Client: The target is a DUF995 domain-containing protein from Rhodobacterales.

Target sequence: MRTLAVVTLCLCTGMARAEAPLSAEAFDALTLGRTMTWAEFGQVYGVEQYLPDRRVRWTVLGDDCKTGHWYAEGPAICFLYDDRLDPVCWEITQSGTGLLARHTASPPDAAPVVIVETSEPMACFGPEVGA

Starting nanobody, numbered sequentially along the chain: EVQLVESGGGLVQPGGSLTLSCAASGFTFSRYTMAWYRQAPGKKRELVAGILIFGATKYMDSVKGRFTISRDNAKNSVYLQMNSLRAEDTAVYYCAAHILNPYEEEFYWGQGTLVTVSS

The predicted pose of the binder on its target:
């Protein structure tokens, strides 16, 4: 009886359905060892690499690479980079071709960021050469 | 101090045209996604058009083909060319700037400029 009612709950999860935000374990399983593009309005604006121990690297346009880590906080995946004081937190869901990220403070009508794996190597020319 | 100053709003007849401008200061303009939002009386604020730092654009469905967003990084300005205006385009239009990625977030808003489309 109850399992028949579940039909309305989960199963009807078609494409573009609002899936539950990913857990830490699910996000790790989907990202670990991968390099993924972040795109807004269909245009890639940055690349993030997902490393062991929930470490990350980030770059925009071959700028300096930044390093940090991520953690789960409630329904959100939060990124805290080593040289930042505040995290940036996202509710991330799986979409058929990748991940969708919605910033927790974004207006409700904002388009989600699309996160998709790339085979292109992440190039970090950001030296710690000094200032 | 960050400032976004909209101009170019006014009263226009249906079918008419208007160009909105937004002058930015206090930040490195070329590093920010720029956007126009609007809010009609009694309605939620909605994205009208956005333009990324690399030039990609997005428009709400009801304005596609009628509105064009552009930016001039040398003048620290973003524009919205509005053609074939309709009564439902009546709203306060806001310029917005953001950086939003896993490393950092910043959001800035202008004060708004009123566009009234009325016969």
């Amino acid at each position: 009886m109850r399992t028949l009612a579940v039909v309305t709950l989960c199963l009807c999860t078609g494409m573009a359905r609002a899936e539950a935000p990913l857990s830490a374990e699910a996000f790790d399983a989907l990202t670990l060892g991968r390099t993924m593009t972040w795109a807004e309005f269909g245009q890639v604006y940055g690349v993030e690499q997902y490393l062991p121990d929930r470490r990350v690297r980030w770059t925009v346009l071959g700028d300096d690479c930044k390093t940090g880590h991520w953690y789960a906080e409630g329904p959100a995946i939060c990124f805290l980079y080593d040289d930042r004081l505040d995290p940036v937190c996202w509710e991330i869901t799986q979409s058929g071709t990748g991940l969708l990220a919605r910033h927790t403070a974004s207006p409700p009508d904002a388009a989600p960021v699309v996160i998709v794996e790339t085979s292109e190597p992440m190039a970090c020319f950001g030296p710690e050469v000094g200032a | 101090e960050v400032q976004l100053v909209e101009s170019g709003g006014g009263l226009v007849q249906p079918g008419g045209s208007l160009t909105l401008s937004c002058a930015a200061s206090g930040f490195t303009f070329s590093r920010y996604t720029m956007a126009w939002y609007r809010q009609a009386p009694g309605k939620k604020r909605e994205l009208v058009a956005g333009i990324l730092i690399f030039g990609a654009t997005k428009y709400m469905d009801s304005v596609k083909g009628r509105f064009t967003i552009s930016r001039d990084n040398a003048k620290n300005s973003v524009y919205l060319q509005m053609n074939s205006l309709r009564a439902e385009d009546t709203a306060v239009y806001y310029c917005a700037a953001h950086i939003l990625n896993p490393y950092e977030e910043e959001f800035y808003w202008g004060q708004g400029t009123l566009v009234t489309v009325s016969s």

Consultant: All structures and binding effects here are computed predictions rather than measurements.

Client: What do G50Q and Y103W do to the nanobody?

Consultant: Predicted binding is about the same, so neither is kept. In CDR2, glutamine rests against target F41, which glycine only grazes. In CDR3, tryptophan preserves tyrosine's packing against target W58, K66, Y81, D83 and R84, including hydrogen bonds to D83 and R84. Elsewhere, binder H98 loses its hydrogen bond to target E40, so gains and losses may cancel.

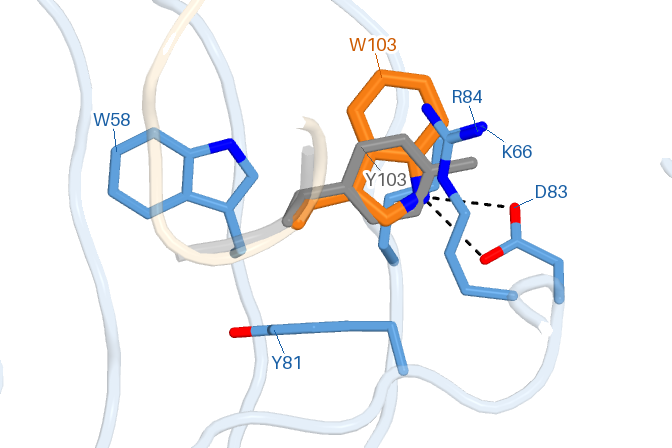
Y103W, with the old side chain in gray, the new one in orange, and target W58, K66, Y81, D83 and R84 in blue. Here and below, any dashes link polar atoms that lie close in one sampled model; the text follows the consensus of the predictions, so the two can differ.

Client: What about P102W with Y103Q?

Consultant: The predicted effect is strongly negative. Binder P102 normally nestles among target W38, E48, W58 and F79, beside the patch that binder Y103 covers. This variant has no reliable placement, so its contacts are unknown. Tryptophan may be too bulky for the proline's largely aromatic pocket.

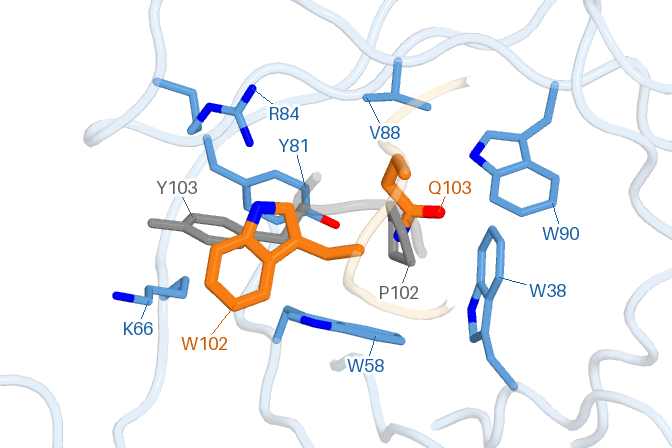
P102W and Y103Q, with target W38, W58, K66, Y81 and R84.

Client: And H98Y with L100P?

Consultant: Computed binding goes down sharply, and no dependable complex emerges. In the starting CDR3, H98 hydrogen-bonds to target E40, while L100 touches target W90 and H103 and makes a backbone hydrogen bond to target Y45. Proline could distort that backbone, although either change may be responsible.

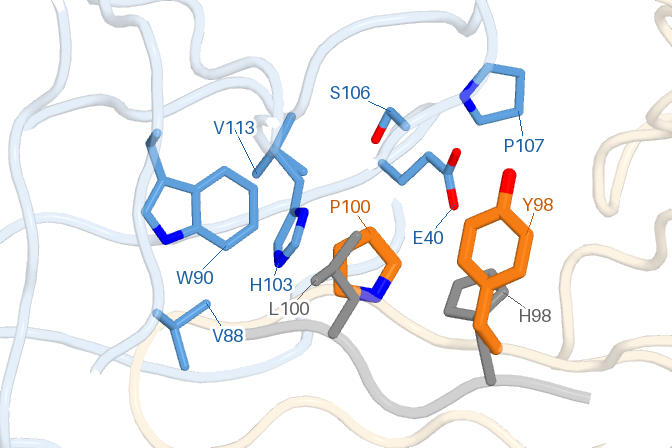
H98Y and L100P, with target E40, W90 and H103.

Client: How does Y103Q fare alone?

Consultant: Its predicted effect is neutral, and tyrosine stays. Glutamine still reaches target W58, K66, Y81 and R84 and hydrogen-bonds to D83, though the backbone bond to R84 goes. Binder W109 also picks up target P107. This tolerance points to P102W as the likely problem in the earlier pair.

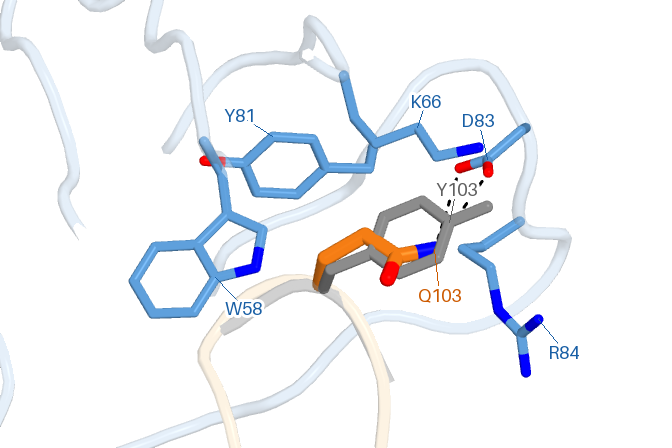
Y103Q, with target W58, K66, Y81, D83 and R84.

Client: What happens with L100I and Y103E?

Consultant: Predicted binding is much weaker, with no trustworthy arrangement of the two proteins. Glutamate would bring a negative charge close to target D83. Isoleucine branches nearer the backbone than leucine and might fit poorly against target W90. Both explanations are inferences.

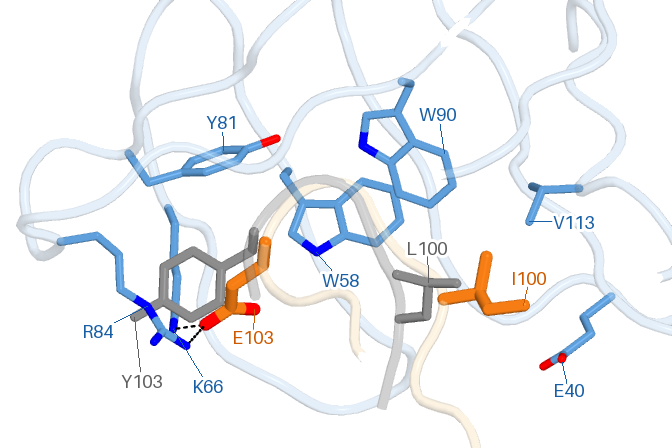
L100I and Y103E, with target W58, K66, Y81, R84 and W90.

Client: And L100V together with P102I?

Consultant: That pair is computed to be unfavorable, and its position on the target is uncertain. Valine shortens the side chain facing target W90 and H103, while isoleucine removes the rigid ring beside target W38 and W58. Hydrophobic character alone seems insufficient in this stretch of CDR3.

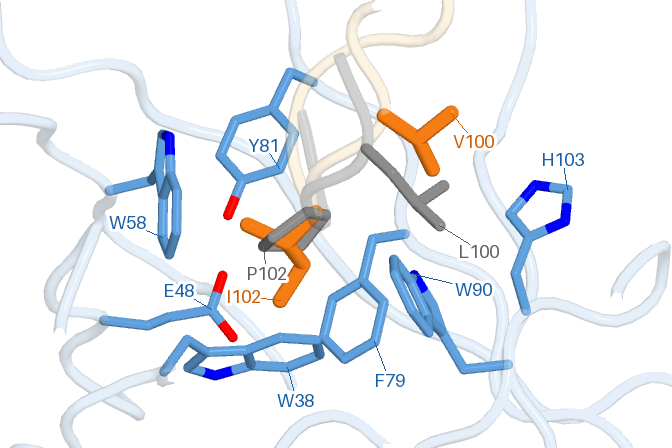
L100V and P102I, with target W38, W58, F79, W90 and H103.

Client: What do I53F and K58Y do in CDR2?

Consultant: The modelled interface improves, making this the best design so far. Binder I53 has no consistent partner, whereas phenylalanine reaches target V60. At binder position 58, tyrosine keeps lysine's contact with target F41 and gives up target A111. Added nonpolar contact and an aromatic partner for F41 could each help, but their contributions cannot be separated.

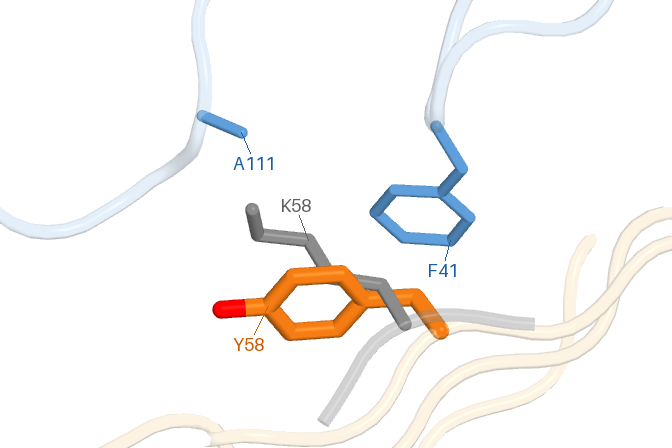
K58Y, with target F41 and A111.

Client: On that background, what about L52K and N101Y?

Consultant: The effect is computed to be very unfavorable, and the nanobody cannot be placed with confidence. Binder L52 ordinarily lies against target E40, F41 and Q43, and binder N101 against target Y45 and W58. Burying a lysine charge could be costly even near a glutamate, and tyrosine might crowd the target's rings.

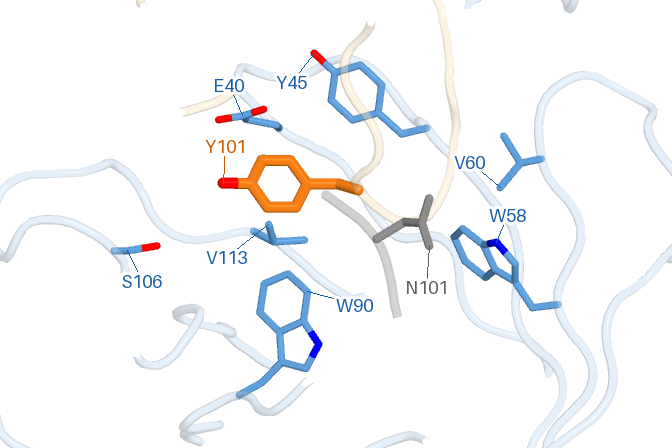
N101Y, with target Y45, W58, V60 and W90.

Client: How about Y58F with L100W?

Consultant: Predicted binding is stronger, and both changes carry forward. Binder F58 still meets target F41 without the hydroxyl. Tryptophan keeps leucine's contacts with target Y45, W90 and H103 and extends to the target loop at S106, P107 and A110. Binder Y37 gains target D109, while binder L52 loses target Q43. The broad indole ring plausibly explains the gain, though it is not tested alone.

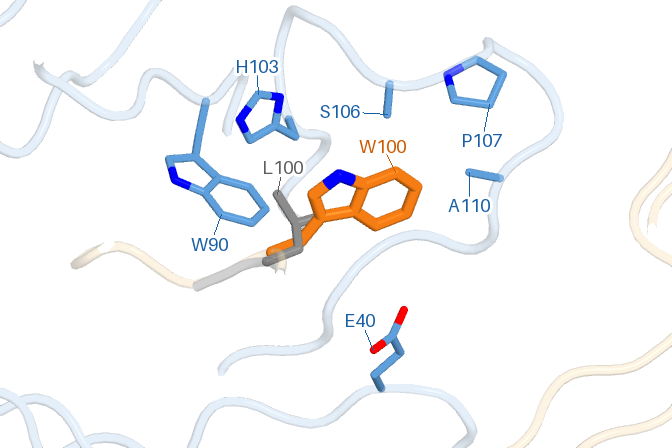
L100W, with target W90, H103, S106, P107 and A110.

Client: What does F54L do?

Consultant: Computed binding goes up, so it joins the best design so far. Leucine touches the same target residues as phenylalanine: Q43, Y45 and L61. Around it, binder L47 gains a backbone hydrogen bond to target D109, binder L52 regains target Q43, and binder F53 reaches target Y45, although L47 and L52 both leave target F41. The smaller side chain may let CDR2 settle more comfortably.

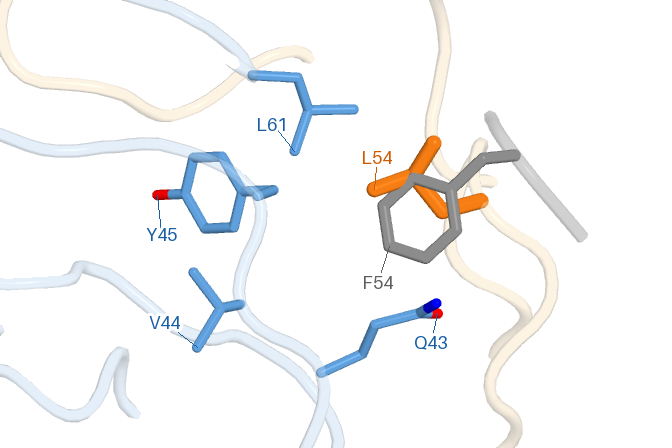
F54L, with target Q43, V44, Y45 and L61.

Client: And P102L with F107I?

Consultant: The predicted effect is large and negative, leaving no credible binding geometry. The changes replace the proline beside target W38 and W58 and the CDR3 phenylalanine that lies against target P107. Altered loop shape or lost aromatic packing could be to blame.

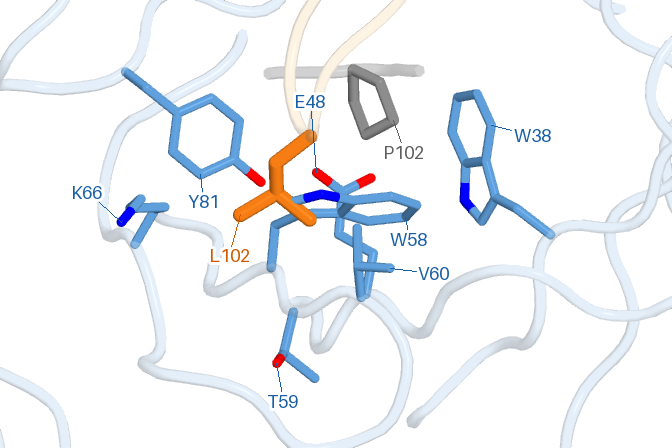
P102L, overlaid on the earlier design's pose, with target W38, E48, W58 and Y81.

Client: What about N101D alone?

Consultant: Computed binding holds steady, and asparagine is retained. Aspartate has nearly the same shape and sits against the same target residues, Y45 and W58. The added charge appears tolerated, with no evident benefit.

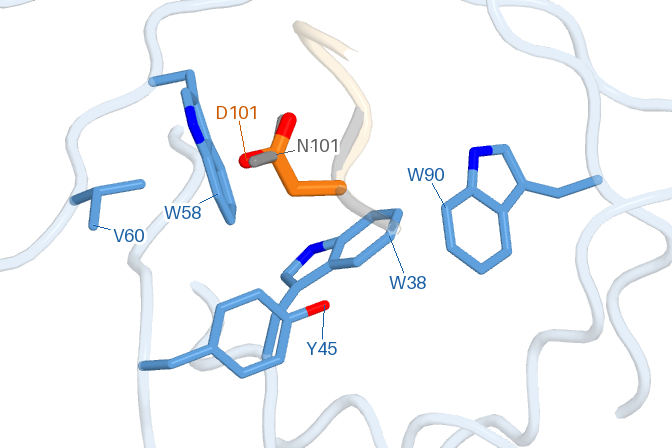
N101D, with target W38, Y45, W58, V60 and W90.

Client: How do G50Y and W100Y fare?

Consultant: The modelled interface deteriorates badly. Binder Y100 keeps the backbone bond to target Y45 and contact with P107, but loses target W90, H103, S106 and A110. Binder Y50 now presses on target F41, which binder T33 no longer touches. The bond from binder L47 to target D109 goes too, as does binder L54's contact with target L61. Tyrosine may be too small at 100, too large at 50, or both.

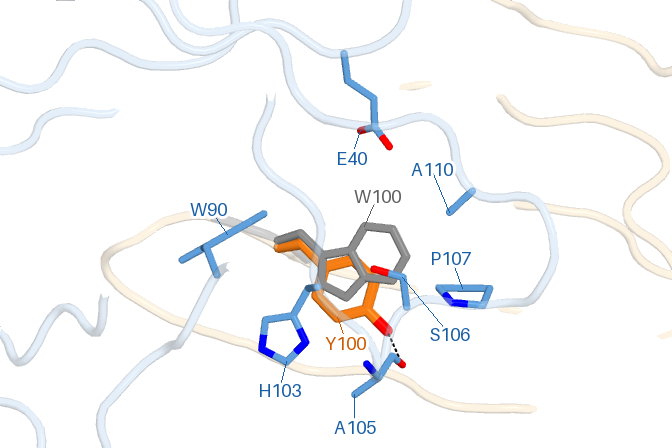
W100Y, with target W90, H103, S106, P107 and A110.

Client: What follows from N101S and E105A?

Consultant: Predicted binding is essentially unchanged, and neither is adopted. Serine stays against target W58 but loses Y45, and alanine touches target V88 and H103 just as glutamate does. Neither CDR3 position seems to need its full side chain.

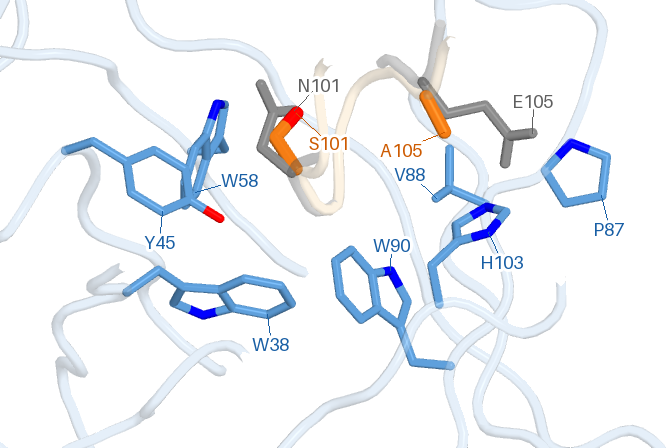
N101S and E105A, with target Y45, W58, V88 and H103.

Client: And L52Y with H98Y?

Consultant: Computed binding drops steeply. Binder Y52 stays beside target E40 but trades target Q43 for F41. Binder Y98 loses histidine's hydrogen bond to target E40 and finds no stable replacement. Binder T33, L47 and L54 also lose their respective links to target F41, D109 and L61. Both variants containing H98Y fare poorly, which suggests histidine fits better, but each includes another change.

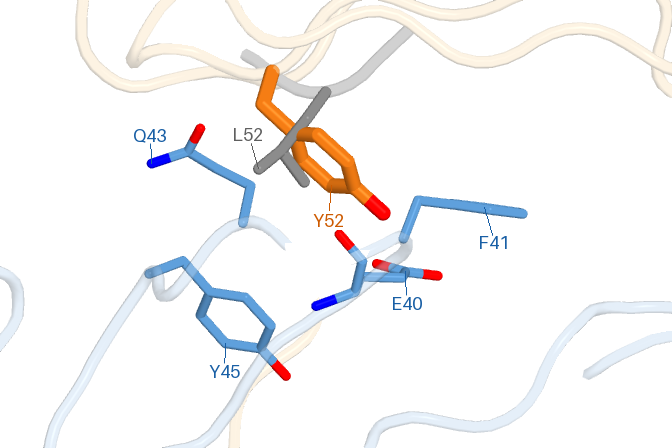
L52Y, with target E40, F41, Q43 and Y45.

Client: What if P102L comes with F107Y?

Consultant: Predicted binding is far weaker. Leucine keeps proline's neighbors and adds target Y81, but binder Y103 loses target W58 and binder L54 loses target L61. Binder Y107 only brushes target P107, where phenylalanine makes firmer contact. Leucine may gain its extra reach by displacing the residue next to it.

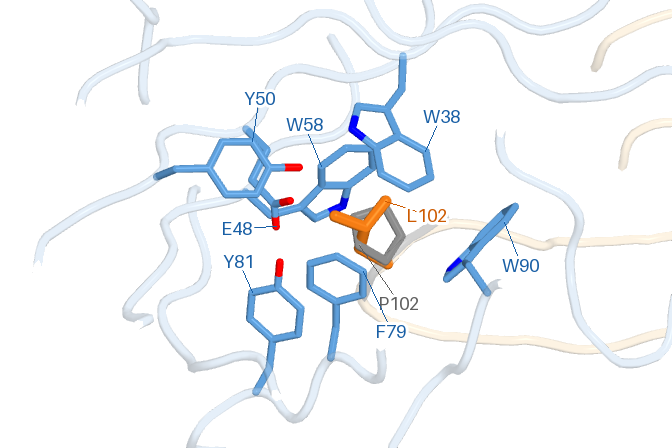
P102L, with target W38, E48, W58, F79 and Y81.

Client: And A56K with P102L?

Consultant: This is computed to be highly unfavorable as well. In CDR2, lysine preserves alanine's packing and backbone hydrogen bond with target Q43 and adds target F41. Binder L102 again reaches target Y81, and binder Y103 again loses target W58. That recurring pattern makes P102L the likelier cause, though it never appears alone.

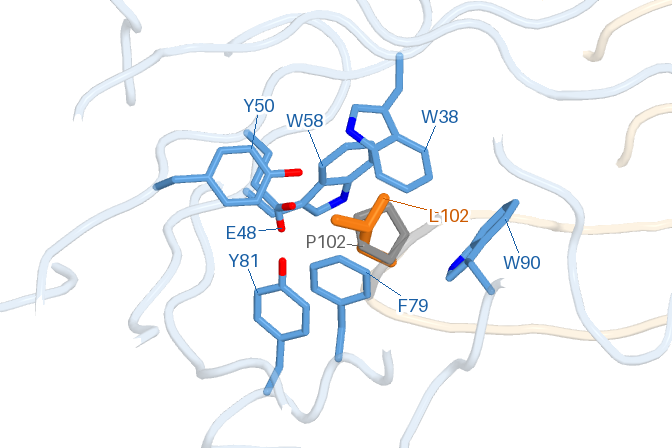
P102L, with target W38, E48, Y50, W58, F79 and Y81.

Client: What about F53D with L54I?

Consultant: The modelled interface deteriorates greatly. Aspartate gives up phenylalanine's packing against target Y45 and V60, and isoleucine keeps only target Q43, losing Y45 and L61. Binder T33 gains a hydrogen bond to target E40, but the backbone bonds from binder L47 to target D109 and from binder A56 to target Q43 disappear. A charge and altered branching probably suit this nonpolar patch poorly.

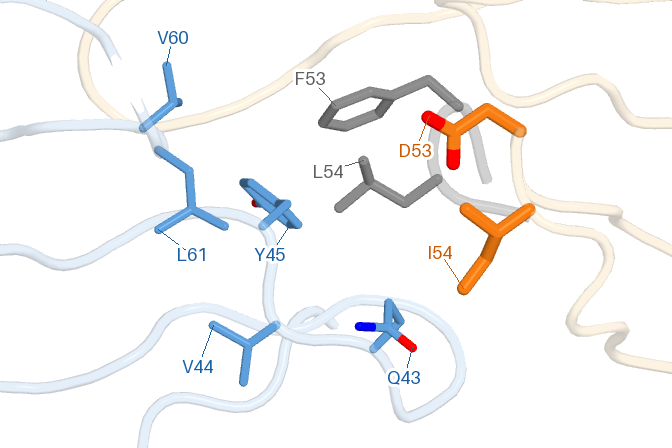
F53D and L54I, with target Q43, Y45, V60 and L61.

Client: Which design is best overall?

Consultant: The one carrying I53F, F54L, K58F and L100W, with position 58 changed by way of tyrosine. Its predicted binding is far stronger than that of the start, and its interface is modelled with confidence.

Its sequence: EVQLVESGGGLVQPGGSLTLSCAASGFTFSRYTMAWYRQAPGKKRELVAGILFLGATFYMDSVKGRFTISRDNAKNSVYLQMNSLRAEDTAVYYCAAHIWNPYEEEFYWGQGTLVTVSS

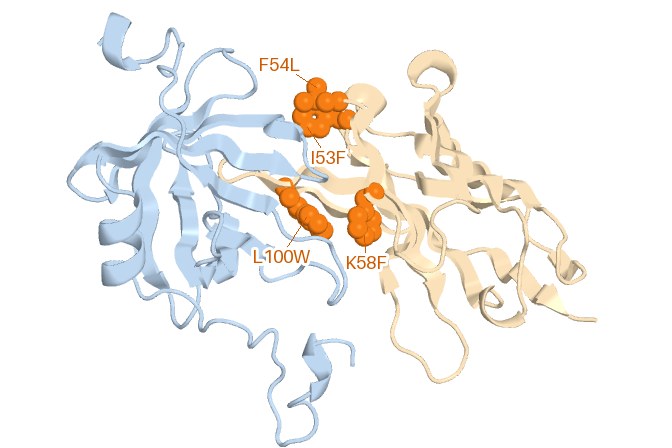
The whole final complex, with the target in pale blue, the binder in pale orange, and side chains that differ from the start as orange spheres.

Client: So what does this target want from a binder?

Consultant: The predictions favor closely fitted nonpolar side chains on CDR2 and CDR3, supported by hydrogen bonds. In CDR3, that means tryptophan at 100, spanning target W90, H103 and the loop around P107, and compact proline at 102 against target W38, W58 and F79. Histidine at binder position 98, facing target E40, also looks worth keeping.

In CDR2, they favor leucine at 52, phenylalanine at 53 and leucine at 54 over target Q43, Y45, V60 and L61, with an aromatic ring at 58 against target F41. Backbone hydrogen bonds join binder L47, A56 and W100 to target D109, Q43 and Y45, respectively. Among the retained changes, only F54L is tested alone, so the other preferences are less certain.

There is more freedom at binder position 101, which accepts aspartate or serine, at 103, which accepts glutamine or tryptophan, and at 105, which accepts alanine. The predictions disfavor variants that put larger residues at 102, proline, valine, isoleucine or tyrosine at 100, tyrosine at 98, lysine or tyrosine at 52, or a negative charge at 53 or 103.